Interviewer: The target is a pectinesterase inhibitor domain-containing protein from Cuscuta.

Its sequence is: MMIIFILFVASDPPLLVHSEKIIHPVLRGKKSTDNDGMGGDGGGNASLKKICEATEDAKLCVSTIFPLLKRRGGATTVQAVLEAGINASYELAKVGNAMAKKLAMGPTGGSEVKDCQGSFDDALYNINQTIEALKSQDVGTMNSMLSAVVSDMSDCDSSLAGNGSPLTNIGDKLANVTSICLGIVSQMEG

The starting antibody Fv is: VH: EVQLQQSGAELVRAGSSVKMSCKASGYTFTDYPMNWVKQRPGQGLEWIGYILPYNGRAKYNEKFKGKTTLTVDKSSSTAYMQLRSLTSEDSAVYFCARFSFSSKPEARSYWGQGTTLTVSS VL: DISMTQGTSSLSARLGDRVTISCRASQDIYNALNWYQQKPDGTVSLLIYYSSRLQSGVPSRFSGSGSGTDYSLTISTLEQEDIATYFCQQGLGMRYTFGGGTKLEIK

Predicted complex (target, then binder):
Amino acid sequence: MMIIFILFVASDPPLLVHSEKIIHPVLRGKKSTDNDGMGGDGGGNASLKKICEATEDAKLCVSTIFPLLKRRGGATTVQAVLEAGINASYELAKVGNAMAKKLAMGPTGGSEVKDCQGSFDDALYNINQTIEALKSQDVGTMNSMLSAVVSDMSDCDSSLAGNGSPLTNIGDKLANVTSICLGIVSQMEG
Amino acid sequence: EVQLQQSGAELVRAGSSVKMSCKASGYTFTDYPMNWVKQRPGQGLEWIGYILPYNGRAKYNEKFKGKTTLTVDKSSSTAYMQLRSLTSEDSAVYFCARFSFSSKPEARSYWGQGTTLTVSS
Amino acid sequence: DISMTQGTSSLSARLGDRVTISCRASQDIYNALNWYQQKPDGTVSLLIYYSSRLQSGVPSRFSGSGSGTDYSLTISTLEQEDIATYFCQQGLGMRYTFGGGTKLEIK
């Protein structure tokens, strides 16, 4: 218990700054962006707002996906929105994996951090399987693998056992964005 | 043709350990998780866990952590399950299985024939 | 974990009856649901995959339906060979759980 608390202090709050560098433009919108509804507020993409309304967190959905759709161009379809969401999940998993590797090599690199690194490795694998399933329109595989990513992050949280790690923050963000993707997959056939 | 061939029935003493096997054929063993399932007499099915043969990483149902260890031998396409500290509660039929939840018709789930474990006191 | 509840553990019906077995998930499982038949000899066979899709070689009297949290297996015309125990399984997140099973008997 005391060692765990010391690890939180020593594990370096600036790791959130590193996560922020990669996630910042997109996931800061998760906090109800101060410029508000991201893209959707300024009369942005009405199709995106409609698709996002059927997800668990419409505001996070819009703030995460809108910048990615702008870069892509073209029509805002359920598939385009889903591709953007899966890509955002993949980037979060890469950030989390890199963070876990760094922590595992440092003074706080106990078995719990190494187990959580394994969970991020599993998440990367599962997101790659989702990308392949999207190419073949395999909705069943997409649902199963995206849900496995959410479970992977729950496994990481359990391994950390409330130690207050920055990995928990990135894991929660990944789980939230992934859950949004599940809501979009449900719209693929209808 | 995909086949999962399990080892024969086991009669073991309480307090000991047992290791049973599941030999896979008809597909690329390393491409799919291998699952294990417990069924007590007259009761339902309980998922124990799975193992990924390509890297040996296993995931367990919380109920079975500490009771079970899953391993693979890639060269023989065989998955193993070890149960430790056996009690009468462990007397059951144990299945290996390859599950699929794909929406495509070519994806299938396959079950082994089951291994009966009887734990004597 | 996602719990799966089958409505009854035992069901008696006559030959030719229409039989429906229910399965409820504790949360949305996005059609990640399989139905299995376990014969008295212990053999387990897949009947329905992805909630409603009939496995090859399975008689057309079997059908699956449902979405979200509520799913059903229907046997349109019960036959003697359908004496078995029927299980649902959810596969979301690769953390599988099974319904408690419904033993089907001919009365």

Designer: All structures and effects discussed here are a model's predictions, plausible but untested by experiment.

Interviewer: With each chain numbered sequentially, H: and L: marking the heavy and light chains and target residues left unprefixed, what does L:Y30M in CDR-L1 do?

Designer: Predicted binding is improved. The tyrosine hydrogen-bonds to N143 through its backbone. Methionine keeps that bond and also rests against N143 and L182, so its flexible, nonpolar side chain probably fits this patch better than a rigid ring. This candidate becomes the parent for further replacements.

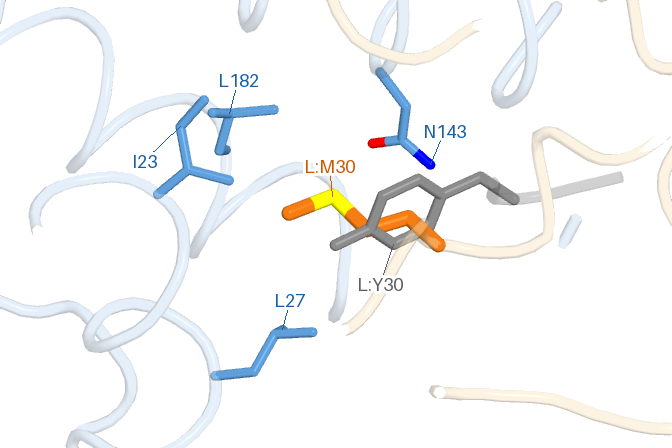
L:Y30M is shown with the old side chain in gray, the new one in orange, and target residues I23, L27, N143 and L182 in blue. Throughout, dashed lines are the polar contacts of just the one model drawn; the text goes by what most predictions agree on, which may be fewer bonds.

Interviewer: How about L:R95E, in CDR-L3?

Designer: That candidate is far less likely to bind, by the model. The arginine forms a salt bridge with D155, while with glutamate the antibody cannot be placed reliably on the target. I can't describe new contacts, but facing an aspartate with another acid would plausibly turn attraction into repulsion. The parent keeps L:R95.

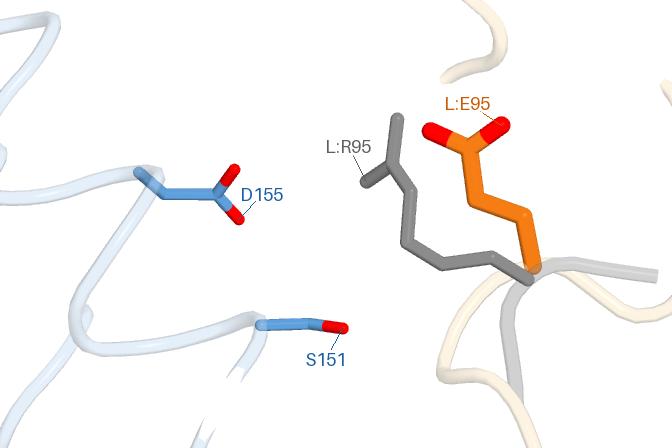
L:R95E is laid onto the parent's pose, beside target residues S151 and D155.

Interviewer: What happens with H:Y54R, in CDR-H2?

Designer: Predicted binding is essentially unchanged. Arginine lies against Y125, as the tyrosine does, and adds a salt bridge to D121. Meanwhile H:L52 loses its contact with Y125. The gain and the loss may offset each other, and the replacement is not carried forward.

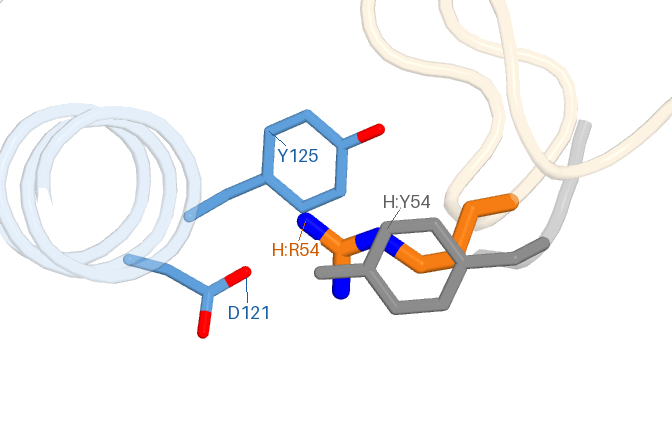
H:Y54R appears with target residues D121 and Y125.

Interviewer: And H:F101P, in CDR-H3?

Designer: The model makes this candidate more likely to bind. Phenylalanine only grazes G140 and T141, whereas proline settles against T141 and S144. Over in CDR-H2, H:N55 gains hydrogen bonds to D121 and D122, and H:R57 gains packing against D122. Proline is compact and restricts the backbone, so it may help the loop sit closely on the helix. The parent now carries L:Y30M/H:F101P.

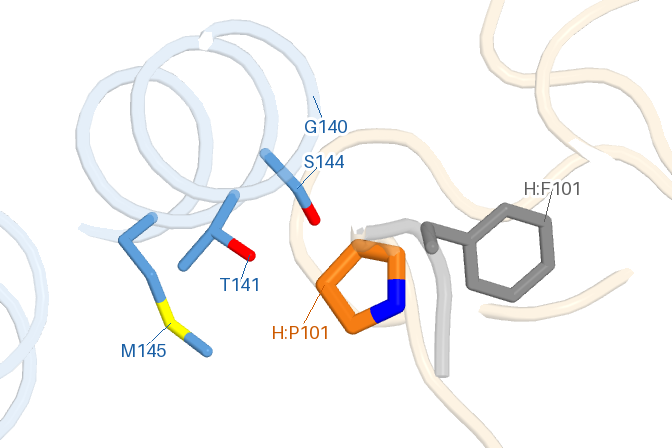
H:F101P is drawn with target residues G140, T141, S144 and M145.

Interviewer: Where does H:R57N, in CDR-H2, leave things?

Designer: With predicted binding greatly reduced. In the parent, the arginine hydrogen-bonds to the backbone of G118, lies along G118 and D122, and forms a salt bridge with D122. The asparagine candidate has no dependable bound arrangement to inspect. My inference is that a short, neutral amide lacks the reach and charge that suit this acidic helix. The arginine stays.

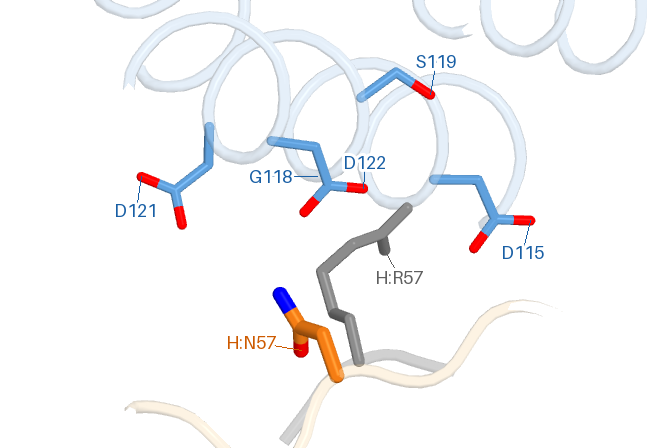
H:R57N is laid onto the parent's pose, with target residues D115, G118, S119, D121 and D122.

Interviewer: What is the effect of H:K104N, in CDR-H3?

Designer: It is about as likely to bind as the parent, by the model. Both residues hydrogen-bond to the backbone of S136 and rest against D138. Asparagine adds a bond to the S136 side chain, without evident benefit. The lysine makes no salt bridge here, which may be why its charge can go. The parent stays as it is.

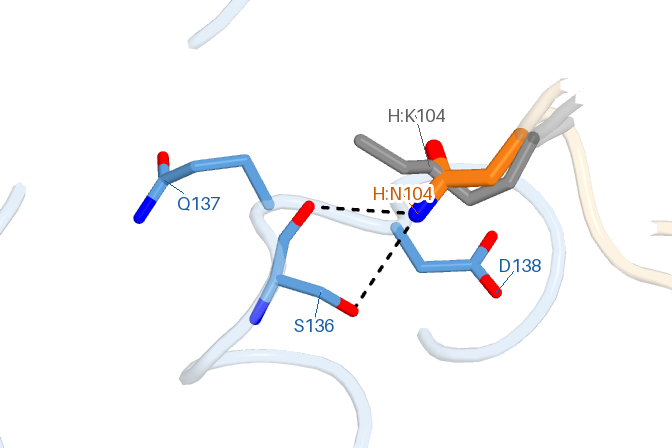
H:K104N is shown near target residues S136, Q137 and D138.

Interviewer: How does L:Y50D, in CDR-L2, fare?

Designer: Predicted binding drops sharply. The tyrosine covers V139 and G140. Aspartate hydrogen-bonds to the backbone of G140, but it also sits against D138, bringing negative charges together. H:S102 and the backbone of H:S103 lose their hydrogen bonds to D138, and H:P101 comes away from S144.

New contacts do appear, from H:P33 to Y125, L:A32 to G140 and L:R53 to the backbone of S136. They apparently cannot make up for the repulsion, the missing ring and the disturbed CDR-H3, so L:Y50 is retained.

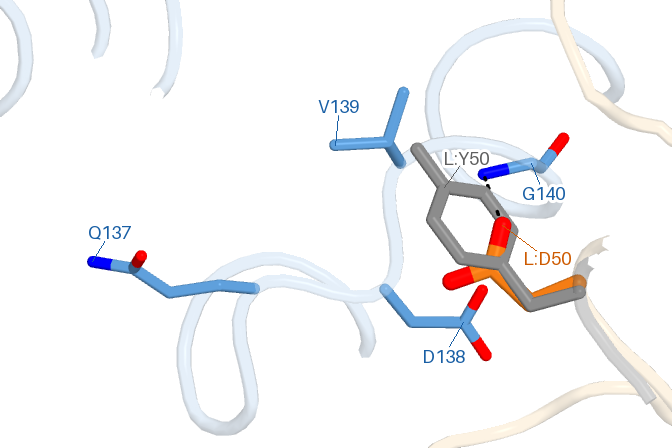
L:Y50D is shown with the parent laid onto the candidate's pose, alongside target residues Q137, D138, V139 and G140.

Interviewer: Back in CDR-H2, what does H:Y54I give?

Designer: No real change in predicted binding. In the current parent, the tyrosine hydrogen-bonds to the side chain and backbone of D121 and leans on Y125. Isoleucine merely brushes Y125. The bonds from H:N55 to D121 and D122 also disappear, as does the one from the H:D31 backbone to Y125. The contacts don't explain why so much can go at no cost, unless those bonds contribute little. The tyrosine remains.

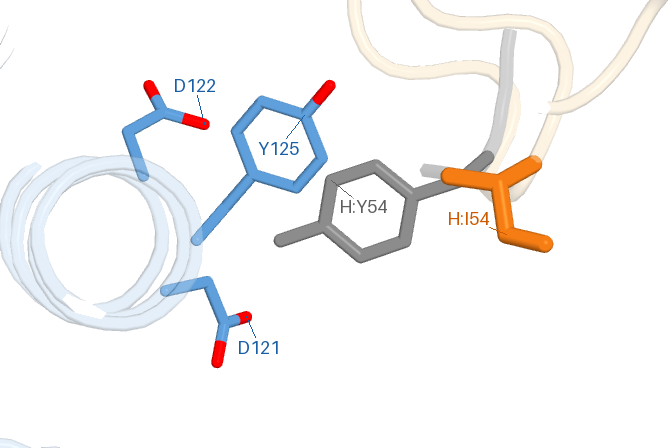
H:Y54I appears beside target residues D121, D122 and Y125.

Interviewer: What about H:S103T, in CDR-H3?

Designer: Modelled binding stays level. Like serine, threonine hydrogen-bonds to D138 through both backbone and side chain, and to the backbone of V139. The bond to the G140 backbone is lost, along with those from H:K104 to S136 and L:R53 to G190. Keeping a hydroxyl next to D138 may be what counts. The parent keeps its serine.

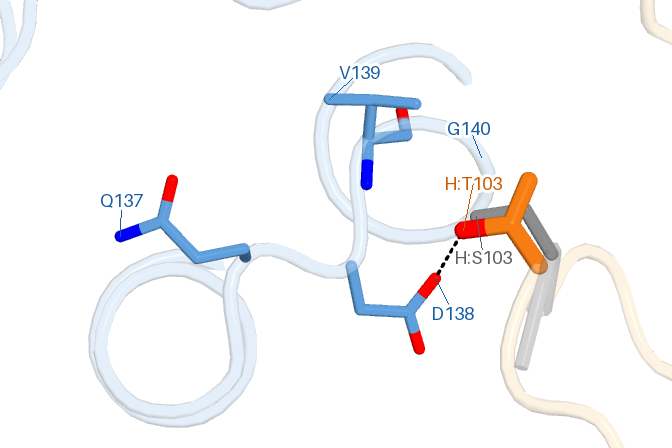
H:S103T is drawn with target residues Q137, D138, V139 and G140.

Interviewer: And L:M94V, in CDR-L3?

Designer: By the model, it is neither more nor less likely to bind. Either residue hydrogen-bonds to S144 through its backbone and nestles against M145. A smaller hydrophobic side chain seems sufficient for that job, but it offers no advantage and is not adopted.

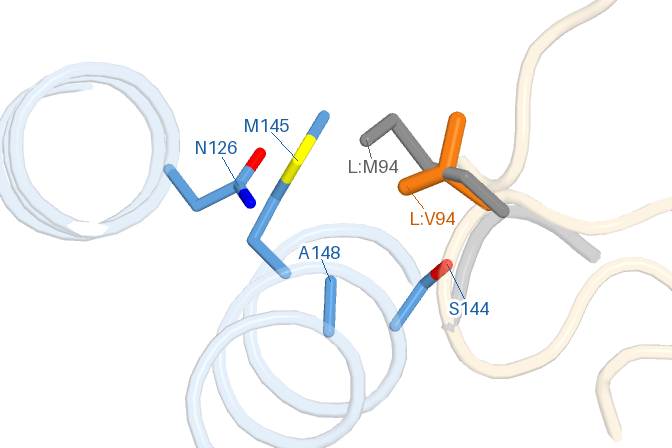
L:M94V is shown among target residues N126, S144, M145 and A148.

Interviewer: What comes of H:Y54H, in CDR-H2?

Designer: Predicted binding is about the same. Histidine keeps a ring against Y125 but lacks the tyrosine's bonds to D121, and H:N55 again lets go of D121 and D122. With arginine, isoleucine and histidine all comparable to tyrosine, this position looks tolerant of quite different chemistry. The parent is unaltered.

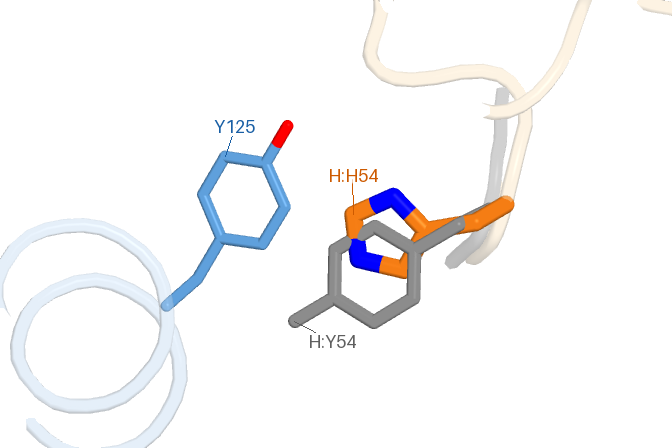
H:Y54H is shown by target residue Y125, with the parent laid onto the candidate's pose.

Interviewer: In the same loop, how does H:L52Y turn out?

Designer: Much less likely to bind, according to the model. Leucine sits against Y125. Tyrosine touches D122, Y125 and N126 and hydrogen-bonds to N126, but the antibody shifts on the target. H:P101 loses its packing against T141 and S144, and H:N55 its bond to D121, while L:Y50 picks up N143 and L:R53 packs against V139 and G190.

The larger ring probably cannot fit without moving the rest of the interface, so richer local contacts come at a cost to the overall fit. The leucine is kept.

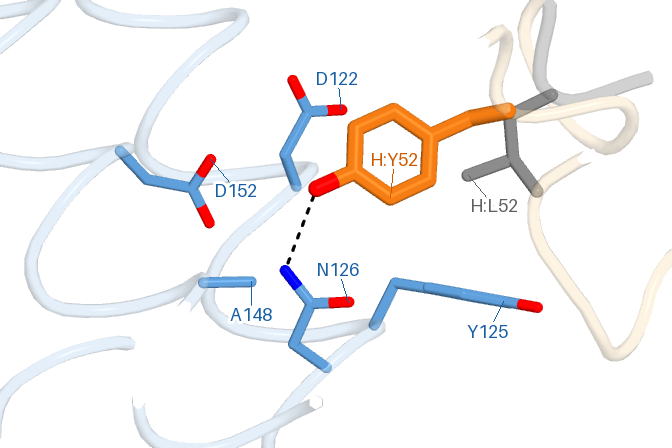
H:L52Y appears with target residues D122, Y125, N126, A148 and D152.

Interviewer: What does H:Y32I do in CDR-H1?

Designer: It leaves predicted binding much as it is. Tyrosine and isoleucine each make only glancing contact with Y125, so there seems little to gain or lose in the exchange. It is not taken into the parent.

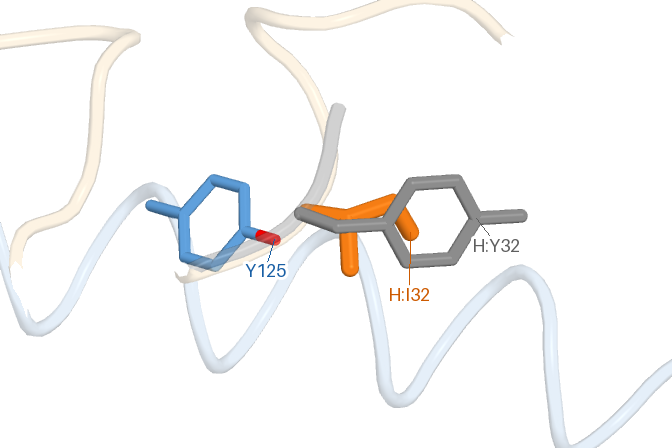
H:Y32I is drawn with target residue Y125.

Interviewer: How about H:K59P, in CDR-H2?

Designer: Predicted binding is reduced. The lysine forms salt bridges with D122, D152 and D155. Proline makes no lasting contact with the target, and the bond from H:N55 to D121 goes too. Removing a positive charge from that acidic cluster is the likeliest cause, though proline might also strain the backbone. H:K59 stays.

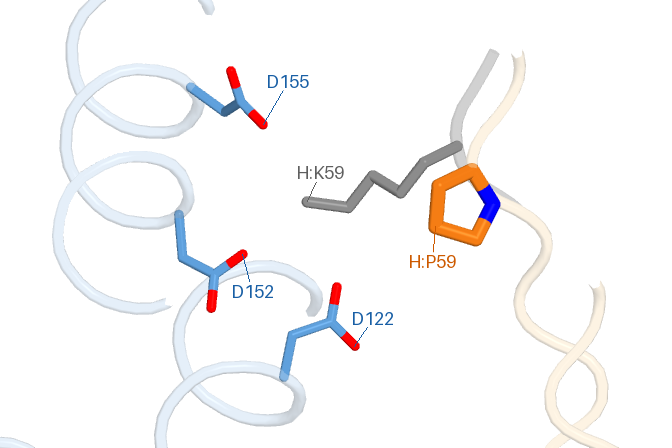
H:K59P is shown with target residues D122, D152 and D155.

Interviewer: And L:R53E, in CDR-L2?

Designer: The model finds it roughly as likely to bind as the parent. The arginine hydrogen-bonds to the backbone of G190, at the end of the target chain, while glutamate has no consistent partner. H:N55 loses its bonds to D121 and D122, and H:R57 loses its packing against D122 but keeps the salt bridge. Charge reversal is perhaps tolerated because L:R53 is not paired with an acidic side chain. The replacement is left out.

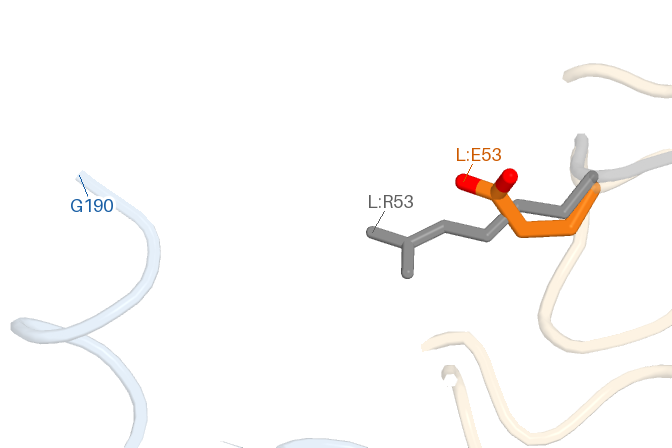
L:R53E appears with target residue G190.

Interviewer: Which design comes out best overall?

Designer: The one carrying L:Y30M/H:F101P, whose predicted binding is greatly improved over the start and whose interface is modelled with confidence.

Its sequence is: VH: EVQLQQSGAELVRAGSSVKMSCKASGYTFTDYPMNWVKQRPGQGLEWIGYILPYNGRAKYNEKFKGKTTLTVDKSSSTAYMQLRSLTSEDSAVYFCARFSPSSKPEARSYWGQGTTLTVSS VL: DISMTQGTSSLSARLGDRVTISCRASQDIMNALNWYQQKPDGTVSLLIYYSSRLQSGVPSRFSGSGSGTDYSLTISTLEQEDIATYFCQQGLGMRYTFGGGTKLEIK

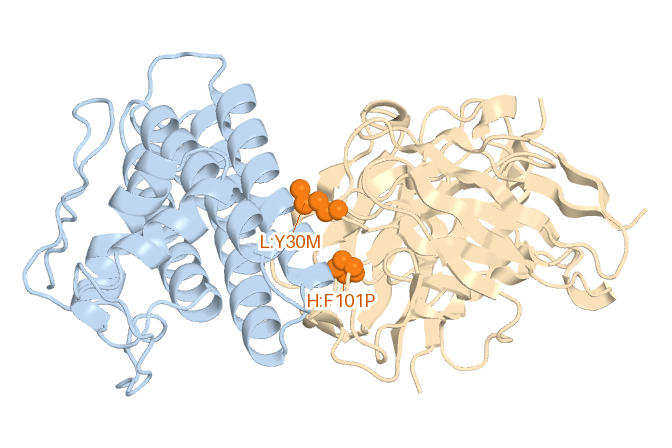
The whole complex is shown with the target in pale blue, the binder in pale orange, and the side chains of L:Y30M/H:F101P as orange spheres.

Interviewer: So what does this target want from a binder?

Designer: The predictions favor long, positively charged side chains facing its acidic helices: H:R57 at D122, and H:K59 among D122, D152 and D155. They also favor keeping L:R95, although its salt bridge to D155 is seen in an earlier parent and is not among the final design's contacts.

Around those charges they favor close packing, with methionine at L:30 against N143 and L182, proline at H:101 against T141 and S144, tyrosine at L:50 over V139 and G140, and leucine at H:52 against Y125. Serine or threonine at H:103 serves D138, and methionine or valine at L:94 serves M145. H:32, H:54, H:104 and L:53 tolerate the replacements tried, with no predicted gain.

The things to avoid are acids next to D138 or D155, loss of the positive charges that meet the acidic cluster, and a bulky ring at H:52. An added hydrogen bond or salt bridge is not in itself enough to improve predicted binding. The model favors replacements that fit more snugly while leaving the rest of the interface in place.